# Design review: a minibinder for an Alishewanella UV protection and mutation protein

The target was the UV protection and mutation protein from Alishewanella sp. WH16-1.

Target sequence: MLLCRLVEVYRMAVFKTQDYIEQTLDLNELCIRHPAATFLVRVGGDSMKDKGILDGDVLVVDRSETAVHGSVIVASLNREFTVKELCLKPIKQLLPHNKAYKPILLTERDEFEVFGVVVSVVRRMTR

Starting binder sequence: QKIENSVSLDKDNGTASLRQRNENGPYGDYYQELIFPIDNVEDYLGKPAEEIWDLLLEKFKSLQ

Folding the sequences together gives this model.
């Protein structure tokens, strides 16, 4: 006797059926170590292209990870969202990974808030 | 330089999106779209977009 039971998501708008839960490869388990602290960021532009972050990519960002020197972060700088490498030495700055753009020096006058550390990049190849 | 904030709510998936597009700045044209789960999508409907943005950004910052 095969047991097959619908573990209802309660979104059964069209029909009700018995369902089962299988263990499958779960992209969230591969990319996410701290689910409650993780969010997604879709990005556009090219300031981080030499770090492999391209226009249209989805970043997996973990706010429980401590941002350290060399971390790629998602942040707000003076109410502007940004994705850059955090550089703490010799001076505090945000580094792009594209030679067309200059570092951003961080001063005490800046309103700077780190949203989280980029831990993975996900790219759809068929769009 | 121009900055455009957009907010969207996906009732079916229970998610919010905060999108900021930057134009004509030192880093060219770019955007970030923060995507995160929210409860009670219906509670935000009918409010001005700027108010929804502020509420959702505050909610986003409170996630652990």
């Amino acid at each position: 006797m095969l047991l097959c039971r619908l573990v209802e998501v309660y979104r059964m708008a069209v029909f009700k059926t018995q369902d089962y839960i299988e263990q499958t490869l779960d992209l969230n388990e591969l990319c996410i170590r701290h689910p409650a602290a993780t969010f997604l960021v879709r990005v556009g532009g090219d300031s981080m292209k030499d770090k492999g972050i391209l226009d249209g990519d989805v970043l997996v960002v973990d706010r429980s990870e401590t941002a350290v020197h060399g971390s790629v972060i998602v942040a707000s700088l003076n109410r502007e969202f940004t994705v850059k490498e955090l550089c703490l030495k010799p001076i505090k700055q945000l580094l792009p990974h594209n030679k067309a753009y200059k570092p951003i020096l961080l001063t005490e006058r800046d309103e700077f808030e780190v949203f989280g550390v980029v831990v993975s990049v996900v790219r759809r190849m068929t769009r | 330089q121009k900055i455009e904030n957009s907010v969207s709510l996906d009732k079916d998936n229970g998610t919010a999106s905060l999108r900021q597009r930057n134009e004509n700045g030192p880093y060219g044209d770019y955007y970030q779209e923060l995507i995160f789960p929210i409860d009670n999508v219906e509670d935000y409907l009918g409010k001005p977009a700027e108010e929804i943005w502020d509420l959702l950004l505050e909610k986003f910052k409170s996630l652990q």

All structures and changes in binding described here were computed, not measured.

## The binder's strands and helix

With Gln20Val, the binder's predicted affinity fell sharply. Gln20, on the binder's second strand, had hydrogen-bonded to the backbone of target Arg79 and Phe81 while resting against Glu80 and Phe81. Valine's short, nonpolar side chain cannot make such bonds, which may be why the mutant could not be placed reliably on the target. The starting design remained the template.

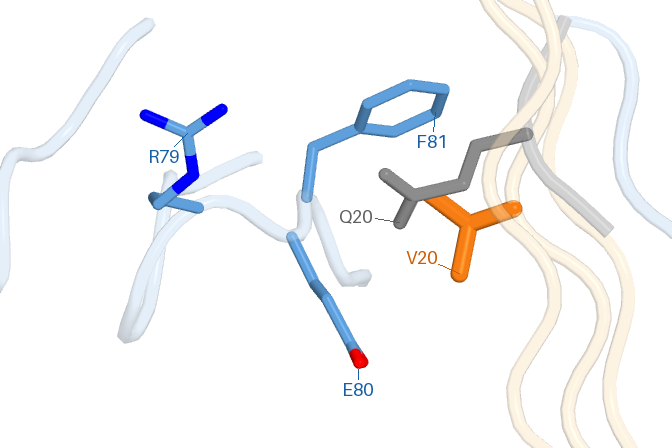
Gln20Val near target Arg79, Glu80 and Phe81, with the old side chain gray, the new one orange and target residues blue. Throughout, dashed lines are the polar contacts of just the one model drawn; a bond that most other predictions lack is treated as absent in the text.

Ile3Glu seemed to hurt predicted binding and was dropped. Ile3, on the first strand, had packed against target Glu80, so the substitution put two negative charges close together, a likely source of repulsion. The binder shifted, its Tyr30 gaining a hydrogen bond to Glu80 and its Gln32 losing contact with target Val83.

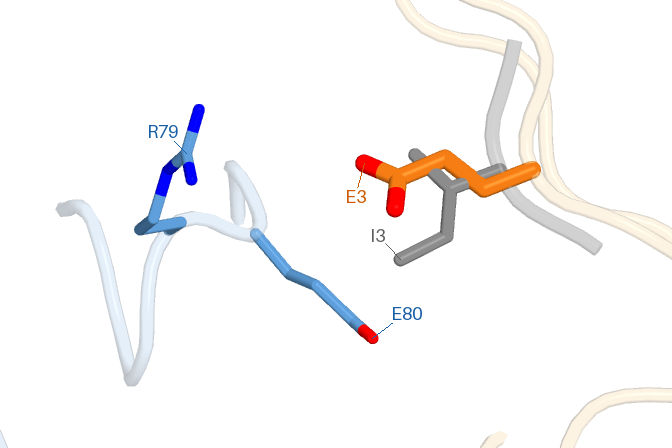
Ile3Glu near target Arg79 and Glu80.

Modelling placed Glu33Met far below the template. Glu33, on the binder's third strand, had paired backbone to backbone with target Arg42, and the mutant had no dependable binding mode. Methionine has the same backbone groups, so that bond alone did not explain the loss.

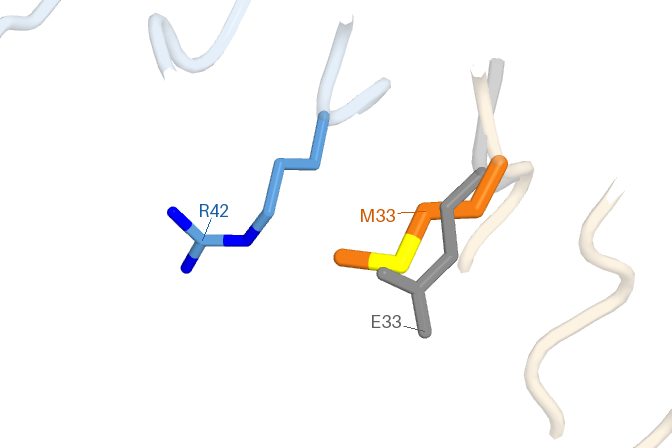
Glu33Met laid onto the earlier design's pose, beside target Arg42.

Phe60Lys left the predicted interaction about as strong as before and was not kept. In the binder's helix, Phe60 had packed against target Phe39, Arg63 and Phe115, with a backbone hydrogen bond to Arg63. Lysine still touched both rings but brought a positive charge near the arginine. As the pose shifted, binder Leu34 reached Phe39, and the backbones of binder Lys61 and Leu63 bonded to Arg63, perhaps offsetting the repulsion.

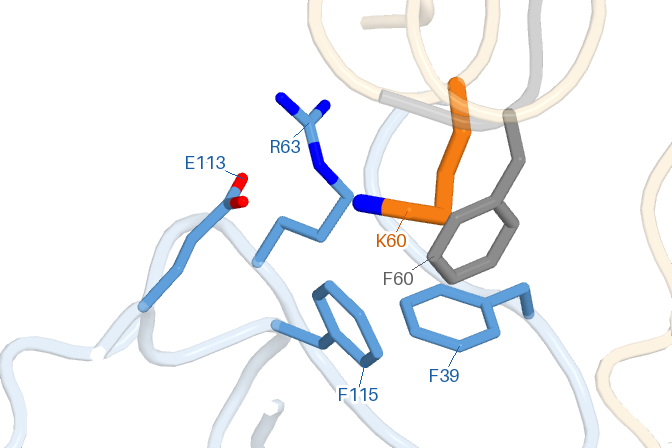
Phe60Lys among target Phe39, Arg63, Glu113 and Phe115.

When introduced into the binder, Glu33Tyr severely impaired predicted binding. The template's backbone pairing with target Arg42 gave way to an uncertain placement. Tyrosine, like methionine, removed a negative charge near that arginine, although no salt bridge had been evident there.

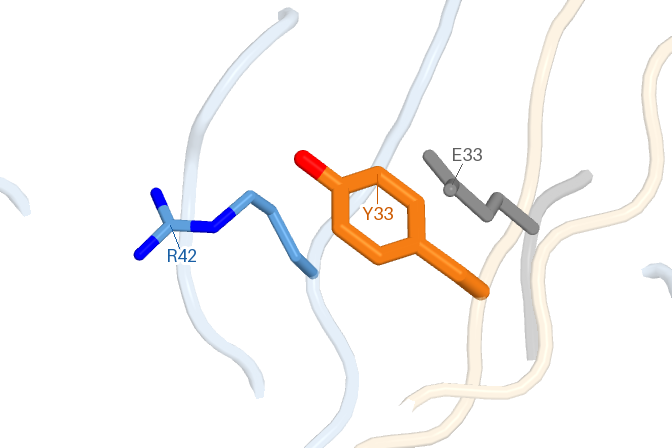
Glu33Tyr beside target Arg42.

Had the binder taken on Leu34Trp, the expected result would have been a large loss of binding. Leu34, on the third strand, had nestled against target Val41, Phe81 and Phe115. Tryptophan is also hydrophobic, but its double ring was probably too bulky for this space, and no convincing complex emerged.

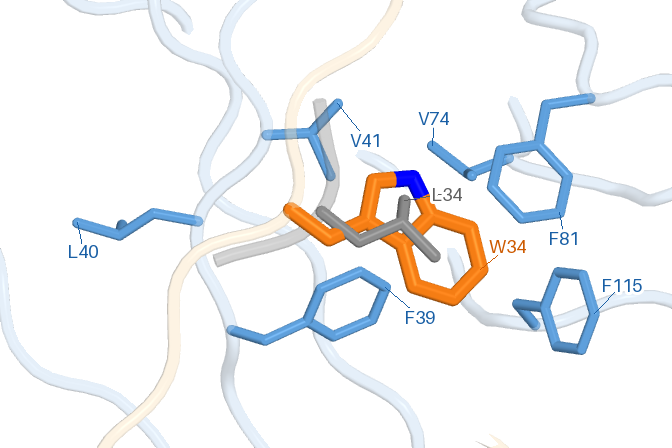
Leu34Trp among target Phe39, Leu40, Val41, Val74, Phe81 and Phe115.

With Leu18Trp, computed affinity dropped steeply. Leu18, on the second strand, had only grazed target Phe81, yet the mutant found no reliable position. So light a contact explained little, though the large ring may have crowded the interface or the binder's own core.

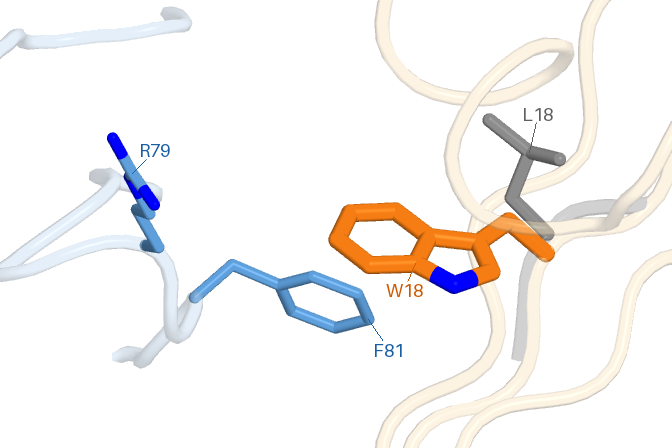
Leu18Trp near target Arg79 and Phe81.

Gln20Asn looked roughly neutral in the predictions, and the template kept glutamine. The shorter amide retained the packing on target Glu80 and Phe81 and the bond to the Phe81 backbone, but lost the bond to Arg79. Binder Gln32 gained a bond to the target's Thr82 backbone, while binder Tyr27 let go of target Lys84, Lys102 and Ile104. The contrast with valine suggested that hydrogen bonding mattered more here than length.

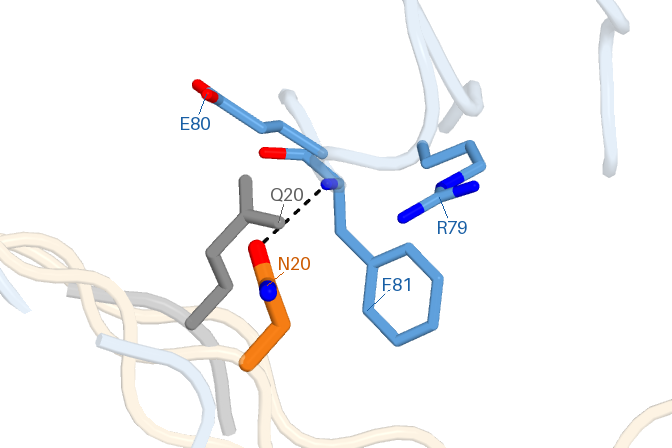
Gln20Asn near target Arg79, Glu80 and Phe81.

The calculations put Glu33Asn well below the template. Where glutamate's backbone had paired with target Arg42, the mutant gave no trustworthy arrangement. A polar but uncharged side chain was apparently not enough at this position.

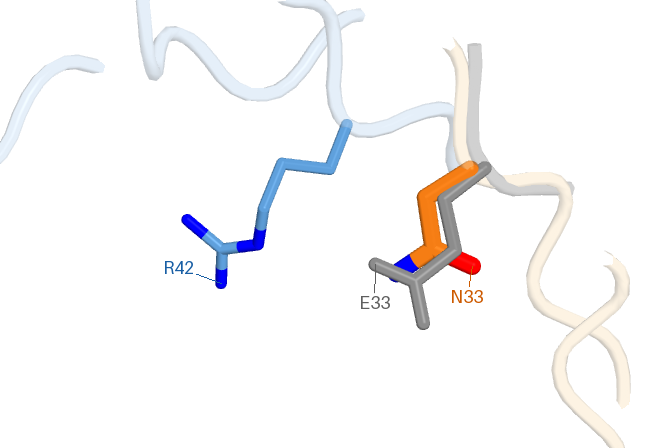
Glu33Asn laid onto the earlier design's pose, beside target Arg42.

Glu33Ala badly undermined the predicted interaction, even though the backbone bond to target Arg42 survived. The binder moved, its Ile3 and Asn5 engaging the target's N-terminal residues, while its Tyr31 and Gln64 lost bonds to the backbones of target Val43 and Ala37. Every replacement for Glu33 had removed the charge, so attraction to Arg42 or a role in the binder's fold was plausible, but the contacts established neither.

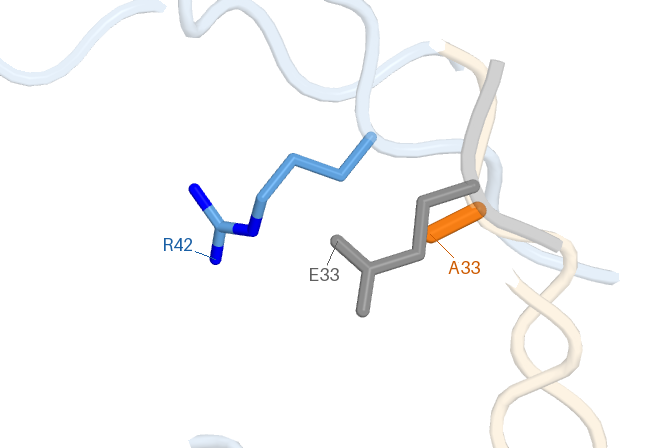
Glu33Ala beside target Arg42.

## The loop before the third strand

Once introduced, Tyr27Phe improved predicted binding, and this mutant became the template. In the binder's loop, Tyr27 had packed against target Lys84, Pro96, Tyr101, Lys102 and Ile104 and bonded to the Lys102 backbone. Phenylalanine gave up Lys102, kept the other packing, reached Ser47 and bonded to Tyr101 through its own backbone. Elsewhere, binder Lys61 gained contact with target Phe115, and binder Gln32 lost target Val83. The ring may have settled better without a hydroxyl to accommodate.

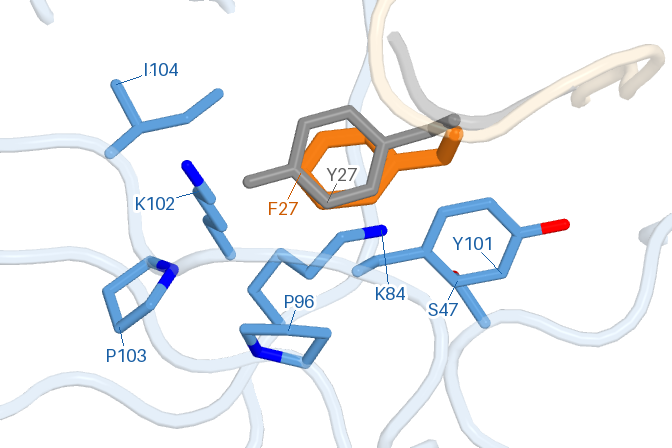
Tyr27Phe among target Ser47, Lys84, Pro96, Tyr101, Lys102, Pro103 and Ile104.

The expected result of adding Tyr30Pro was an improvement in binding, and it was carried forward alongside Phe27. Tyr30 had merely brushed target Gly44, Gly45 and Glu80, whereas proline sat against both glycines. Its compact ring probably suited that exposed backbone and may have stiffened the loop. The pose shifted: binder Asn22 bonded to target Glu80, and binder Phe27 left target Ser47, Lys84 and Pro96 to pack on Leu77 and Glu80.

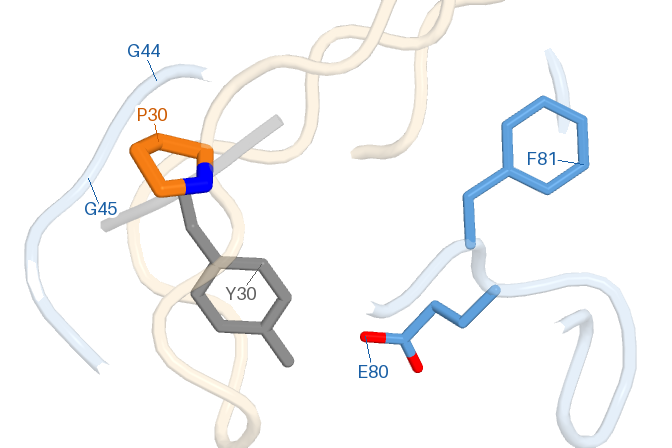
Tyr30Pro near target Gly44, Gly45, Glu80 and Phe81.

## The first two strands and nearby loops

With Gln20Ile, modelled affinity fell far below that of the new template. Glutamine had still been bonding to the backbone of target Arg79 and Phe81 and packing on Phe81, but the mutant had no credible docking position. Isoleucine, like valine, is branched and nonpolar, strengthening the case for an amide here.

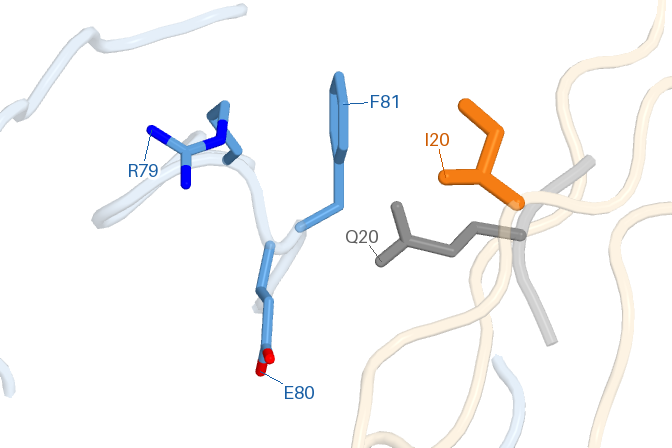
Gln20Ile near target Arg79, Glu80 and Phe81.

Asn13His seemed to make little difference to predicted binding and was not adopted. Neither residue made lasting contact with the target from this binder loop, consistent with a position outside the working interface.

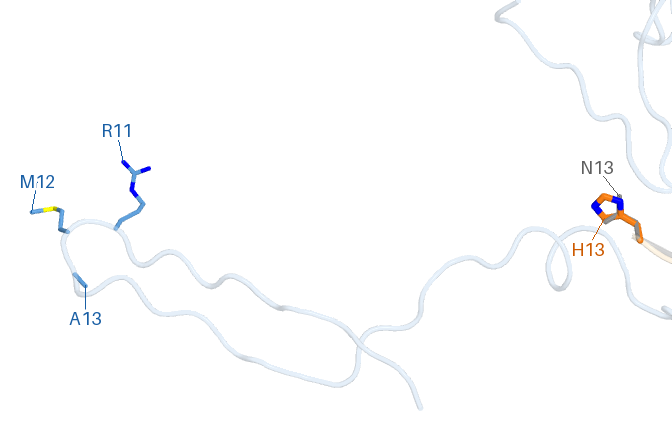
Asn13His with target Arg11, Met12 and Ala13.

Prediction placed Asp29Leu far beneath the template. From the loop before the third strand, Asp29 had touched and hydrogen-bonded to target Thr82, bonded to the Val83 backbone and formed a salt bridge with Lys84. Leucine's side chain offers neither charge nor hydrogen bonds, which probably explained why the mutant's placement became unreliable.

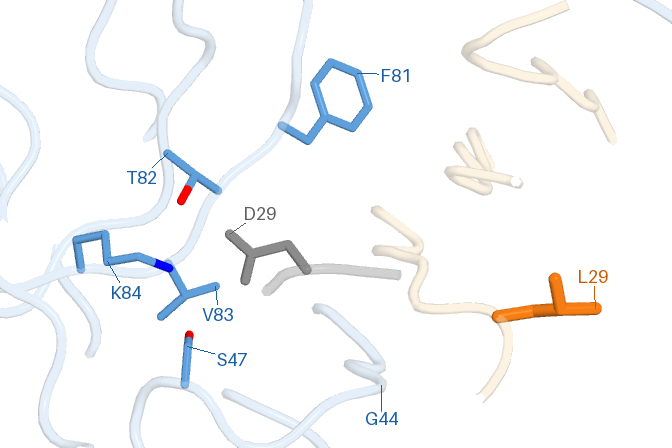
Asp29Leu laid onto the earlier design's pose, among target Gly44, Ser47, Phe81, Thr82, Val83 and Lys84.

Asn22Gly greatly weakened the modelled interaction. Asn22, on the second strand, had touched and hydrogen-bonded to target Glu80, while glycine held no steady contact. In the shifted pose, binder Gln1 also lost its bond to Glu80, and binder Asp29 moved from target Thr82 toward Gly45 and Asp46, gaining a bond to the latter's backbone but approaching its negative charge. Both the missing amide and glycine's flexibility may have contributed.

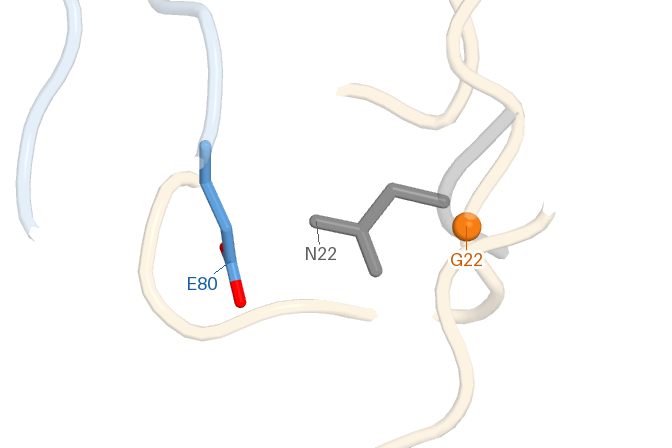
Asn22Gly beside target Glu80.

When placed in the first strand, Leu9Lys strongly impaired predicted binding. Neither side chain consistently touched the target, yet the pose changed and binder Asp29 lost its bond to the target's Val83 backbone. The effect was presumably indirect, perhaps from a charge disturbing the binder's own hydrophobic packing.

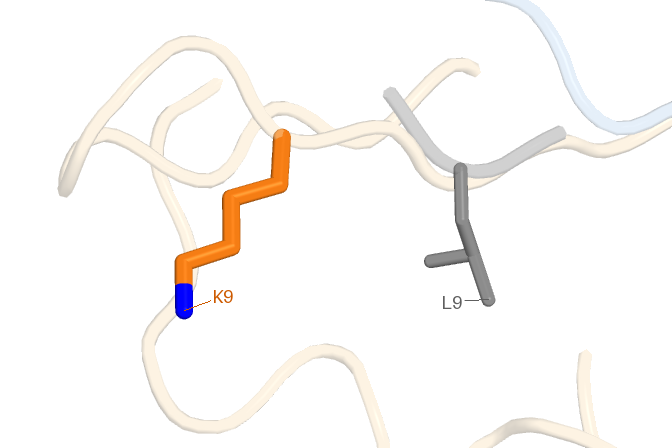
Leu9Lys, with the old binder laid onto the new pose and no target residue close enough to draw.

## The helix and the loop at position 27

Taking on Phe60Leu gave the binder an expected gain in binding, and the substitution joined the template. Leucine kept the packing on target Phe39 and Phe115 and the backbone bond to Arg63, but no longer packed against that arginine. Binder Leu57 and Leu63 reached target Phe115 and Phe39, respectively, and binder Gln64 paired with the target's Ala36 backbone. A smaller hydrophobic side chain may have let the helix settle more snugly, without the repulsion that lysine had brought.

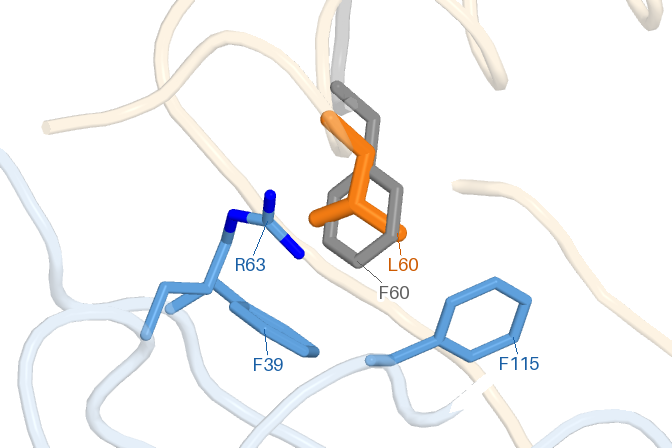
Phe60Leu among target Phe39, Arg63 and Phe115.

With the reversion Phe27Tyr, predicted affinity stayed about where it was, so phenylalanine remained. Both residues packed on target Leu77, Glu80 and Ile104 and bonded through their backbone to Lys84, though tyrosine lost contact with Thr82. The ring had changed surroundings since Tyr30Pro, which might explain why the hydroxyl now mattered little.

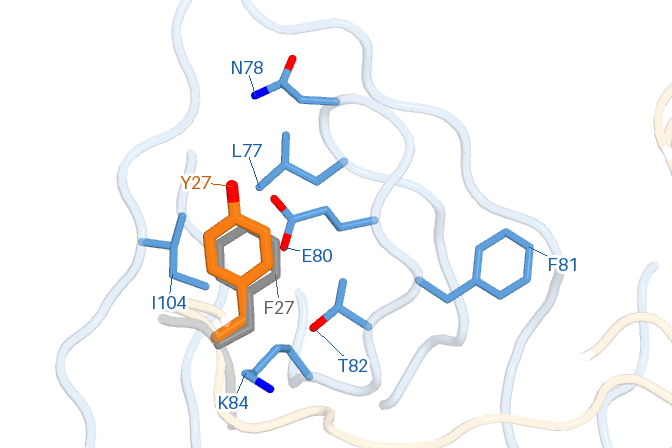
Phe27Tyr among target Leu77, Asn78, Glu80, Phe81, Thr82, Lys84 and Ile104.

## The whole complex

The best design combined Tyr27Phe, Tyr30Pro and Phe60Leu. It was predicted to bind far better than the starting design, with a confidently modelled interface.

Final binder sequence: QKIENSVSLDKDNGTASLRQRNENGPFGDPYQELIFPIDNVEDYLGKPAEEIWDLLLEKLKSLQ

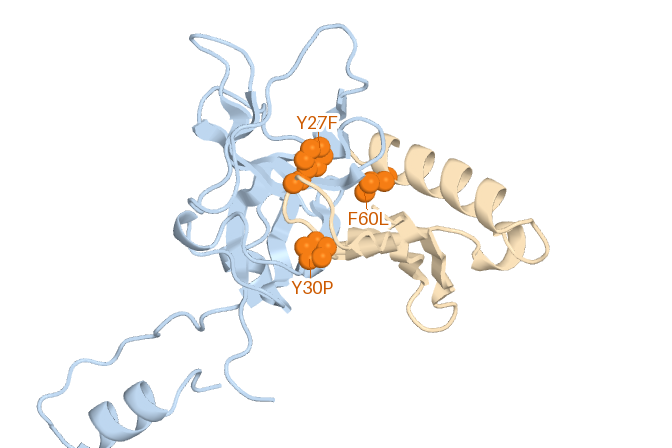
The final complex, with the target pale blue, the binder pale orange and side chains that differ from the start as orange spheres.

## What the target wants from a binder

The predictions favored a strand pairing with the backbone of target Leu40, Arg42 and Gly44, supplied by binder Ile35, Glu33 and Tyr31. No replacement tried for Glu33 was tolerated. The hydrophobic surface of target Phe39, Val41, Phe81 and Phe115 was best served by leucine at binder positions 34 and 60, supported by Trp53, Leu57 and Leu63. Beside it, binder Lys61 formed a salt bridge with target Glu113.

Along target residues 79 to 84, the predictions favored polar partners: an amide at binder position 20, asparagine at 22 and aspartate at 29. The loop did well with proline at 30 against target Gly44 and Gly45, and an aromatic ring at 27 against target Leu77 and Ile104.

The models argued against tryptophan at binder positions 18 and 34, nonpolar branched residues at 20 and 29, glycine at 22, a negative charge at 3 beside target Glu80, and lysine at 9, even though that position made no steady contact with the target.